A glutamate stands on a helix at one side of this binding site, next to a loop of largely hydrophobic residues and a pair of strands joined by a glycine-containing turn. The target is an HTH gntR-type domain-containing protein from Microvirga aerophila, possibly one domain of the full protein, and the binder is a nanobody. All structures and binding effects described here are computed, and would have to be confirmed by experiment.

Target sequence: MINLPYTPHHLIPPEYVEAQRRLYEKFVLAGPHVIFTIPEVTAELGIPKHQVRFAFNYLHSHGLIMDDGKAGNAIAWRLKQ

Starting nanobody: QVQLVESGGGLVQAEGSLRLSCLVSGDADLNNNPGWYRQAPGKQREFVARIGSRGRIDYADSVRGRFTISKDNSKKTLYLQMGSLQPEDTAVYYCRLLIGYAYWGQGTQVTVSS

Predicted complex (target, then binder):
């Protein structure tokens, strides 16, 4: 289990915090050279799309992932080194 | 429909070379983060190499300097040139496109004997 490198806001529901943790773990285990998209992760993890989108936005706002171009119509995201 | 067909796998001696090809057919092109992954028996599928939409090329640390990914857009073909092959490179190699969702080929077996 890999924990978030920040303390989530206390008002964020537990399922959204867990989605962030799972997403972060996925990026870390894959390494900075692998990209992911919101649709791909939603389908793979079986988490509601709005939780997945929130998780991507939160990791991005904390400087942990970055935009690496396009993957079809979706943003390609990767772990920021 | 999008189809990915890998070819070029086989049996090769250690320190040898192979070139894998992935032919993309259907309504898709190689601007969708084409890449290679591999899966050895009993292990999780792992990243090998990718060409990003902005042209950035990334390699797994274990293959950097030995493998080269390239593409030919006119032939809709992705390549993986594998050099200095070692037994630990033995795996099924998969071509992948990421078009929002991931699309995978059937895989091609690479076996490196000592």
């Amino acid at each position: 289990m890999i924990n978030l490198p920040y303390t989530p806001h206390h008002l964020i529901p537990p399922e959204y915090v867990e989605a962030q943790r799972r997403l972060y773990e996925k990026f870390v285990l894959a390494g900075p050279h692998v990209i992911f998209t919101i649709p791909e992760v939603t389908a793979e993890l079986g988490i509601p799309k709005h939780q997945v989108r929130f998780a991507f936005n939160y990791l991005h706002s904390h400087g942990l992932i970055m935009d690496d171009g396009k993957a079809g119509n979706a943003i390609a995201w990767r772990l920021k080194q | 429909q999008v189809q990915l067909v890998e070819s070029g796998g086989g049996l090769v001696q250690a320190e040898g070379s192979l070139r894998l090809s992935c032919l993309v057919s259907g309504d898709a092109d190689l601007n969708n983060n084409p890449g290679w992954y591999r899966q050895a028996p009993g292990k999780q599928r792992e990243f090998v190499a990718r060409i990003g939409s902005r042209g950035r090329i990334d390699y797994a640390d274990s293959v950097r300097g030995r493998f080269t990914i390239s593409k030919d857009n006119s032939k809709k073909t992705l390549y993986l040139q594998m050099g200095s092959l070692q037994p630990e490179d033995t795996a099924v190699y998969y071509c992948r496109l990421l078009i929002g969702y991931a699309y995978w080929g059937q895989g091609t077996q690479v076996t490196v004997s000592s």

Residues are numbered sequentially along each chain, without an antibody numbering scheme. In the starting model, the nanobody's CDR3 lies against the target's Ile35, Thr37, Pro39, Glu40, Ala43 and Ala71. CDR1 and CDR2 reach the target stretch from Asp67 to Gly72, while CDR2 and the framework residue Phe47 meet the target's His33. Every change is made in the nanobody, and each mutant is compared with its parent, the best design up to that point.

## Mutant 1: N33S and G100I

Together, N33S and G100I are predicted to impair binding severely. No reliable complex emerges, so only the parent's contacts can guide us. There, the binder's Asn33 rests against target Ile35 and hydrogen bonds to the backbone of Lys70, while the backbone of Gly100 bonds to the target's Thr37, Glu40 and Ala71. Serine may be too short, or isoleucine may crowd the loop, but the pair cannot tell us which.

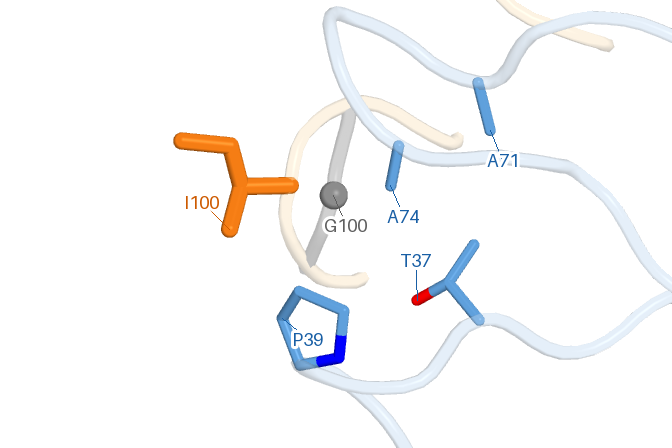
G100I laid onto the parent's pose near target Thr37, Pro39, Ala71 and Ala74, with the old side chain gray, the new one orange and target residues blue. Each close-up shows one of several predicted models, with close polar atoms joined by dashes; a bond that most other predictions lack is treated as absent in the text.

## Mutant 2: L98I

With L98I, predicted binding is essentially unchanged. Leu98 fits among the target's Ile35, Thr37, Glu40 and Ala71, whereas isoleucine keeps only Ile35 and Ala71. Some CDR2 contacts also shift, including a lost hydrogen bond from Asp58 to target His33. A hydrophobic side chain of the same size seems sufficient, but the parent keeps leucine.

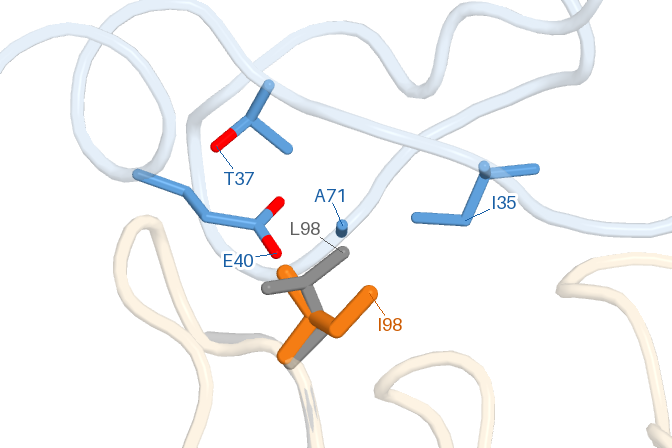
L98I with target Ile35, Thr37, Glu40 and Ala71.

## Mutant 3: R56L and L98R

The mutant carrying R56L and L98R is predicted to bind far more weakly, and cannot be placed reliably on the target. Removing Arg56 takes a positive charge away from the target's Arg78, which seems harmless. Arg98 is the likelier culprit, because it brings a long, charged side chain to a spot beside target Ile35 and Ala71, though neither change is tested alone.

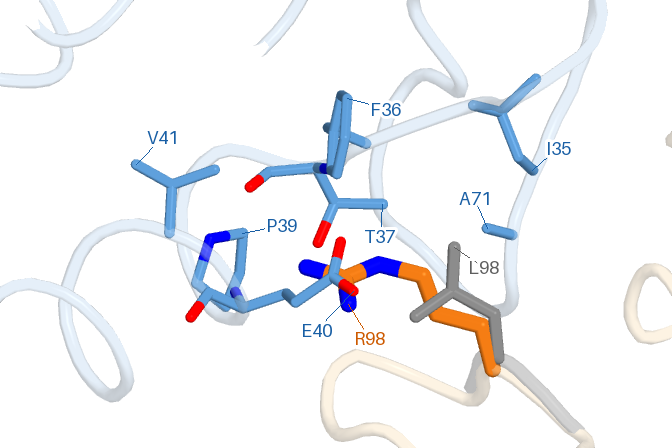
L98R laid onto the parent's pose among target Ile35, Phe36, Thr37, Glu40 and Ala71.

## Mutant 4: I99D and A102S

Combining I99D with A102S is predicted to improve binding, and this mutant becomes the parent. Ala102 only grazes the target's Glu40, but serine hydrogen bonds to it through both backbone and side chain. Asp99, like the isoleucine before it, just brushes the target's turn around Gly72.

Nearby, the binder's Arg96 gains a hydrogen bond to the backbone of target Ile35, Leu98 reaches Phe36, and Tyr101 trades Ala43 for Glu40. The binder's Asp58 loses its hydrogen bond to target His33. A hydroxyl meeting a carboxylate is a plausible source of the gain, but the credit belongs to the pair.

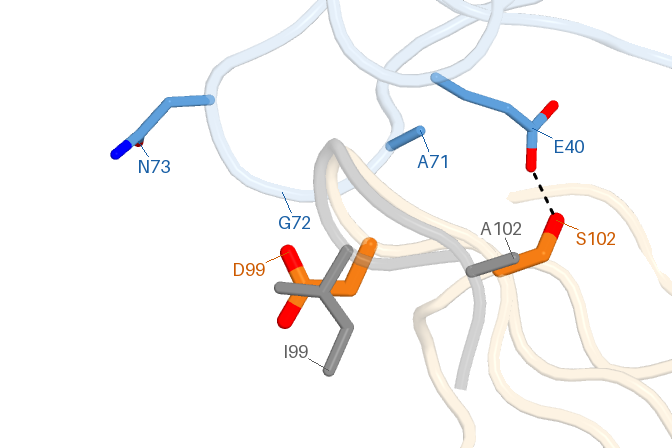
I99D and A102S with target Glu40, Ala71, Gly72 and Asn73.

## Mutant 5: L98W

Predicted binding is sharply reduced by L98W, and the model finds no dependable arrangement of the two proteins. The parent's leucine is surrounded by the target's Ile35, Phe36, Thr37, Glu40 and Ala71. Since isoleucine was tolerated here, the problem is probably size: a rigid indole needs more room than this hollow appears to offer.

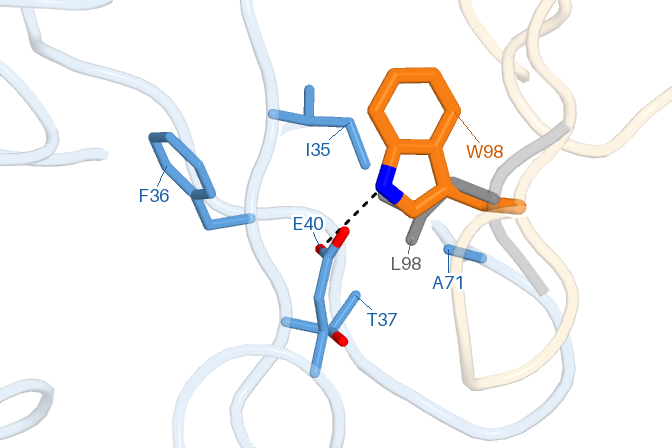
L98W with target Ile35, Phe36, Thr37, Glu40 and Ala71.

## Mutant 6: D99V and Y101F

D99V with Y101F leaves predicted binding about the same, so the parent stays. Phenylalanine lies against the target's Pro39 and Glu40 just as tyrosine does, suggesting that the ring matters more than its hydroxyl. Val99 remains at the fringe of the interface, and the binder's Arg50 loses touch with target Ile35.

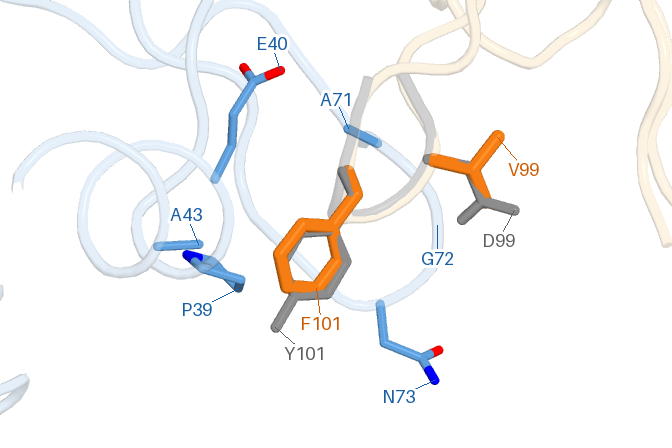
Y101F and D99V with target Pro39, Glu40, Ala43, Ala71, Gly72 and Asn73.

## Mutant 7: N33W

The N33W mutant is predicted to bind more weakly. Tryptophan keeps asparagine's contact with target Ile35 and the hydrogen bond to the Lys70 backbone, and spreads onto Asp68, Ala71 and Ala76. However, the binder's Ser53 loses its own bond to Lys70, and Leu98 loses Phe36. The large ring may win its extra surface by displacing its neighbors.

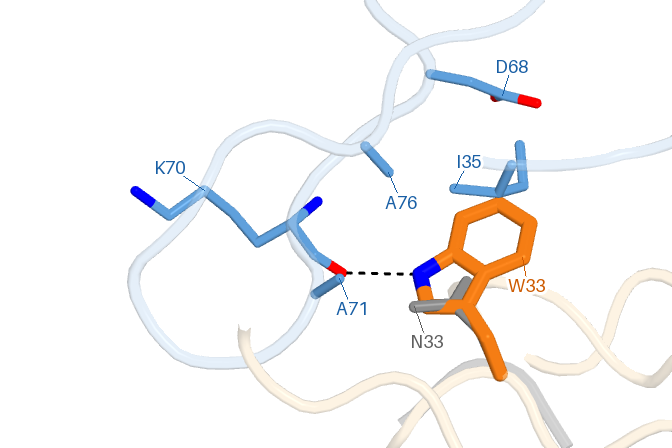
N33W with target Ile35, Asp68, Lys70, Ala71 and Ala76.

## Mutant 8: R96T

On its own, R96T is predicted to impair binding drastically, leaving no credible model of the complex. Arg96 forms a salt bridge with the target's Glu40 and a hydrogen bond to the backbone of Ile35. Threonine has neither the charge nor the reach to do the same, which suggests that this arginine anchors CDR3.

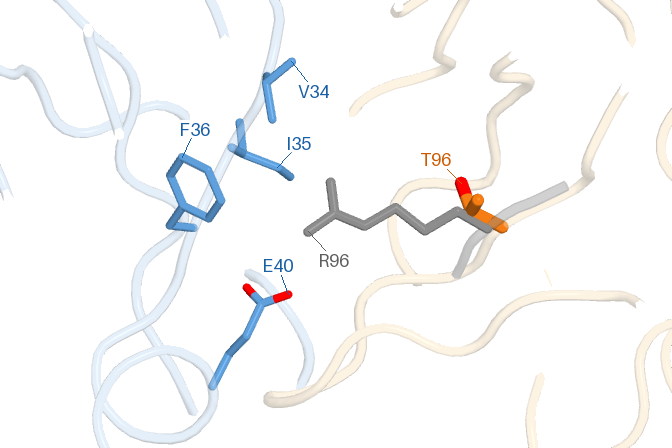
R96T with target Val34, Ile35, Phe36 and Glu40.

## Mutant 9: R54L and S102D

When R54L and S102D are made together, predicted binding is greatly reduced, and the nanobody's placement becomes uncertain. Leucine cannot reproduce the salt bridge from Arg54 to the target's Asp67. Aspartate puts a negative charge where Ser102 bonded to the target's Glu40. Both changes look unfavorable against these acidic residues, and their effects cannot be separated.

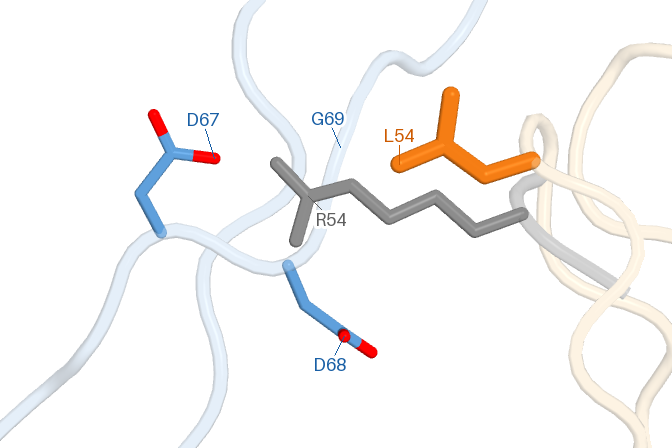
R54L with target Asp67, Asp68 and Gly69.

## Mutant 10: D99Y

D99Y is predicted to impair binding. Aspartate only skims the target's Ala71, Gly72 and Asn73, while tyrosine settles against Gly72. No other contact changes, so the contacts do not explain the decline. They do show that touching more of the target need not help.

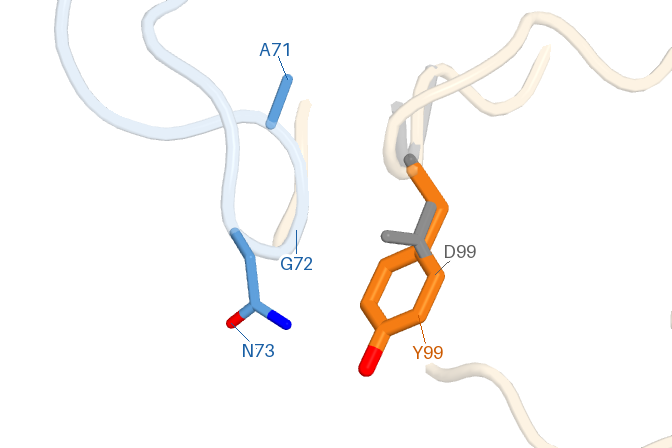
D99Y with target Ala71, Gly72 and Asn73.

## Mutant 11: Y101W

With Y101W, the nanobody is predicted to bind more weakly. Tryptophan retains tyrosine's contacts with the target's Pro39 and Glu40 and extends to Ala43, so no lost contact accounts for the result. Given the tolerance of phenylalanine in mutant 6, a single ring may simply fit this helix surface better.

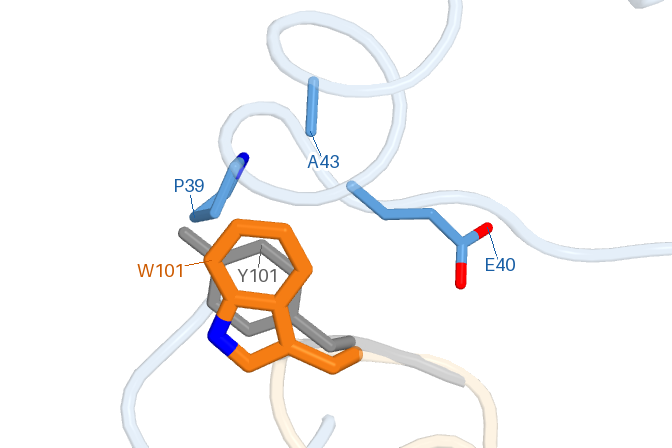
Y101W with target Pro39, Glu40 and Ala43.

## Mutant 12: L98Q and D99R

For L98Q plus D99R, predicted binding is reduced. Glutamine stays against target Ile35 and hydrogen bonds to its backbone and to Glu40, but gives up leucine's contacts with Phe36, Thr37 and Ala71. The binder's Arg96 and Asn33 both lose their hold on Ile35, and Arg99 remains peripheral. The new polar bonds may be poor compensation for the lost packing, although Arg99 could also contribute.

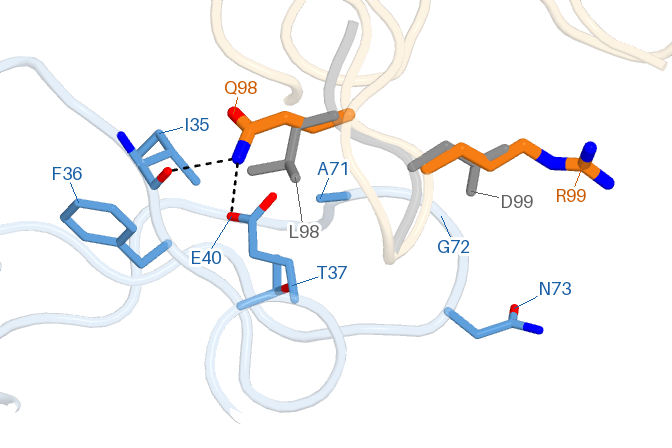
L98Q and D99R with target Ile35, Phe36, Thr37, Glu40, Ala71 and Gly72.

## Mutant 13: D58V

D58V is predicted to improve binding, and joins Asp99 and Ser102 in the new parent. Both aspartate and valine lie against the target's His33, so the contacts alone do not explain the gain. Asp58 no longer hydrogen bonds to that histidine after mutant 4. Valine may cover the ring without the cost of stripping water from an unpaired charge.

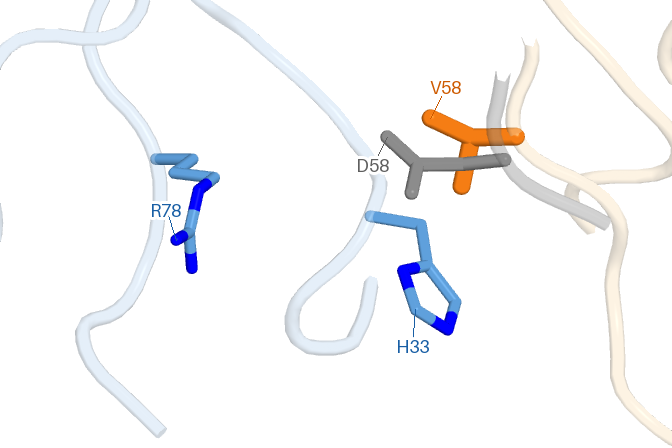
D58V with target His33 and Arg78.

## Mutant 14: R56W and G100V

Predicted binding is little changed by R56W and G100V, and neither is kept. In this parent, Arg56 forms a salt bridge with the target's Asp68 but also sits near the positive Arg78, and tryptophan makes no lasting contact with the target. Val100 keeps the backbone bond to target Thr37 and touches Pro39, but loses the backbone bond to Ala71. The binder's Asp99 gains a bond to Gly72, while Leu98 slips off Glu40. Gains and losses may cancel, but position 100 can evidently hold a side chain.

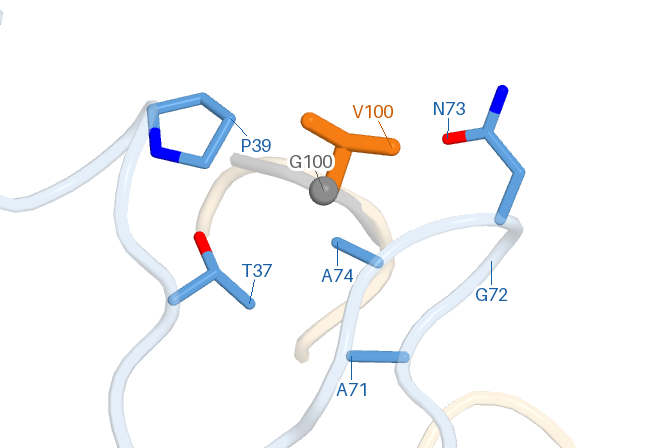
G100V with target Thr37, Pro39, Ala71, Gly72 and Asn73.

## Mutant 15: R50S and R96K

The combination of R50S and R96K is predicted to bind much more weakly, with no trustworthy complex to inspect. Arg50 bonds to the backbone of target His33, leans on Ile35 and pairs with Asp68, a span that serine is too short to cover. Lysine preserves the charge of Arg96, but may not reach target Glu40 and the Ile35 backbone at once as a guanidinium group does. Either loss could be responsible.

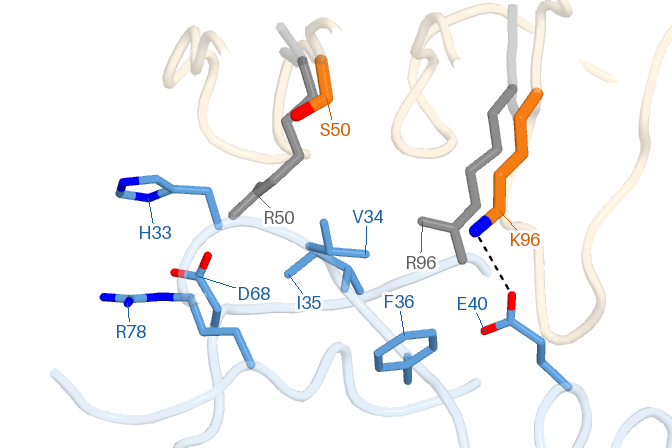
R50S and R96K with target His33, Ile35, Glu40, Asp68 and Arg78.

## Mutant 16: G100N

The G100N mutant is predicted to bind more tightly and becomes the parent. Asparagine preserves glycine's backbone bonds to the target's Thr37 and Ala71, and restores the one to Glu40 seen in the starting model. Its side chain touches Pro39 and hydrogen bonds to the backbone of target Asn73. Asparagine adopts many of the backbone shapes that glycine favors, which may let it add contacts without distorting the loop.

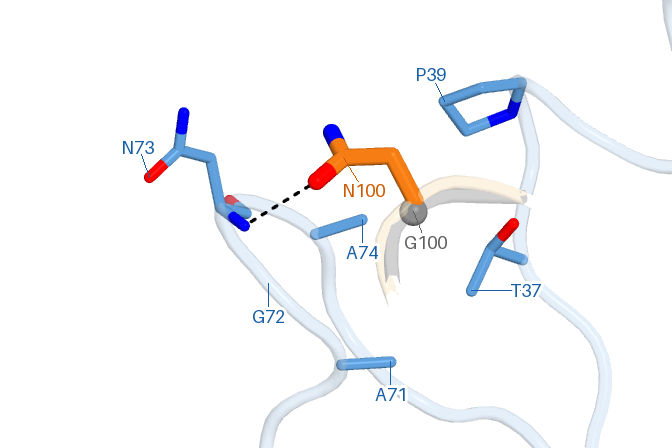
G100N with target Thr37, Pro39, Ala71, Gly72 and Asn73.

## Mutant 17: N100P

N100P is predicted to impair binding, so asparagine stays. Proline keeps the backbone bond to the target's Thr37 and rests against Thr37 and Pro39, but the bonds to Glu40, Ala71 and Asn73 disappear. Proline has no backbone NH or side-chain amide to offer, and a new bond from the binder's Asp99 to target Gly72 apparently cannot make up for that.

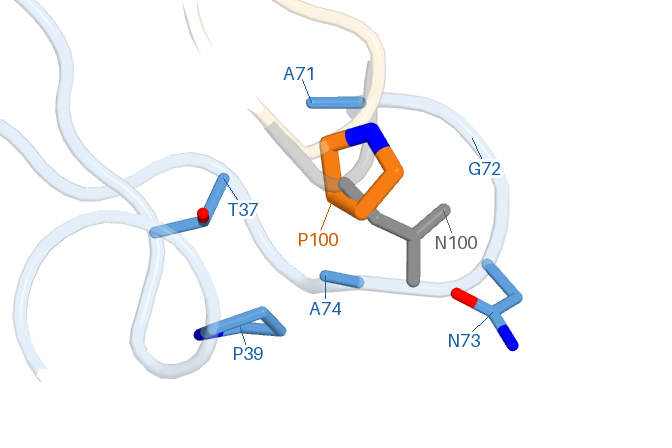
N100P with target Thr37, Pro39, Ala71, Gly72 and Asn73.

## Mutant 18: I57L

With I57L, predicted binding is effectively unchanged, and the parent is retained. Neither side chain at this CDR2 position engages the target consistently, so exchanging these similar residues probably leaves the interface undisturbed.

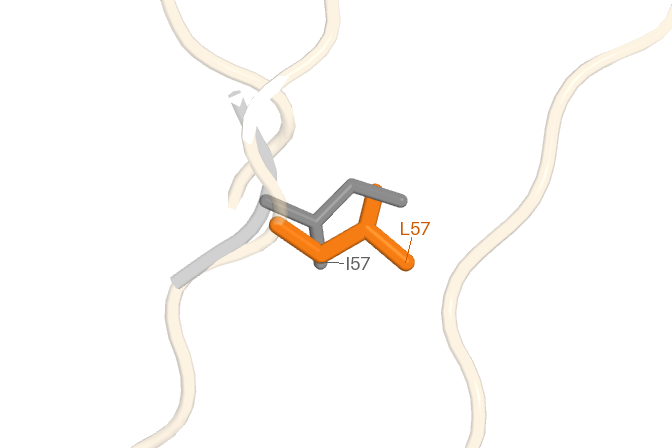
I57L, with no target residue close enough to be drawn.

## Mutant 19: A28V

A28V makes no appreciable difference to predicted binding and is not adopted. This CDR1 position lies away from the target with either residue, so valine's extra methyl groups have no target surface to cover.

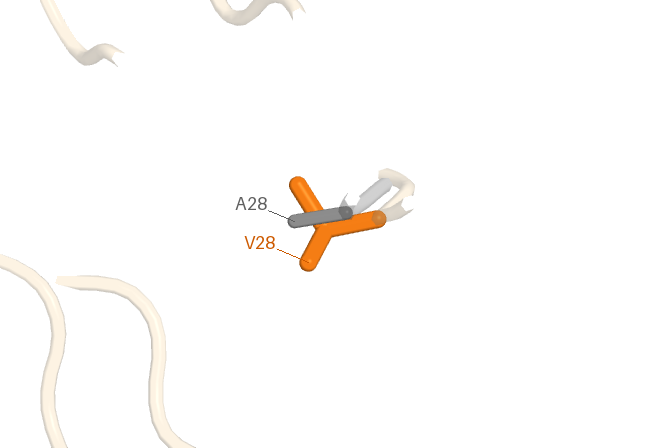
A28V, with no target residue near enough to appear.

## The resulting design

The best design is mutant 16, which carries D58V, I99D, G100N and A102S. It is predicted to bind far more tightly than the starting nanobody, and its interface is modelled with confidence.

Final nanobody: QVQLVESGGGLVQAEGSLRLSCLVSGDADLNNNPGWYRQAPGKQREFVARIGSRGRIVYADSVRGRFTISKDNSKKTLYLQMGSLQPEDTAVYYCRLLDNYSYWGQGTQVTVSS

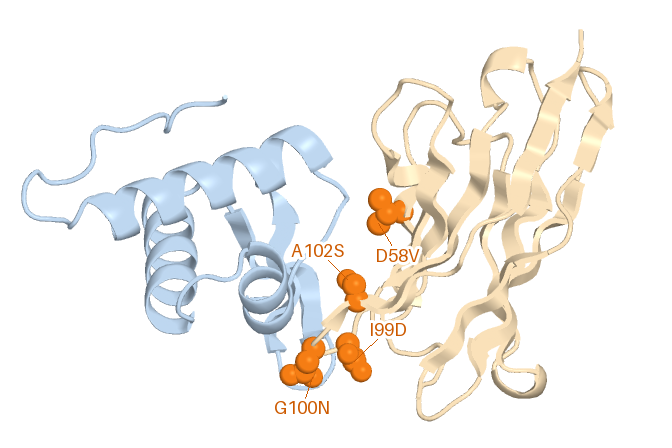
The whole final complex, with the target pale blue, the binder pale orange and the side chains that differ from the start shown as orange spheres.

## What the predictions favor

The interface centers on the target's Glu40 and Ile35. The predictions favor an arginine at binder position 96 that links them, and a medium-sized hydrophobic residue, leucine or isoleucine, at 98. Asparagine at 100 connects the target's Thr37, Glu40, Ala71 and Asn73, while a single aromatic ring at 101 covers Pro39. Serine at 102 offers Glu40 a further hydrogen bond, though its benefit is seen only together with Asp99.

On the other flank, valine is preferred to aspartate at binder position 58, against target His33. The binder's Asn33 and Ser53 hold the backbone of target Lys70, and Arg50 spans the target's His33, Ile35 and Asp68. Arg50 appears worth keeping, although it is never changed alone.

The predictions argue against tryptophan at binder positions 33, 98 and 101, threonine at 96, tyrosine at 99 and proline at 100. Less certainly, because the evidence comes from paired changes, they disfavor polar or charged residues at 98 and an acid at 102. Overall, they favor side chains that fit the available space and preserve the hydrogen bonds to the target's backbone.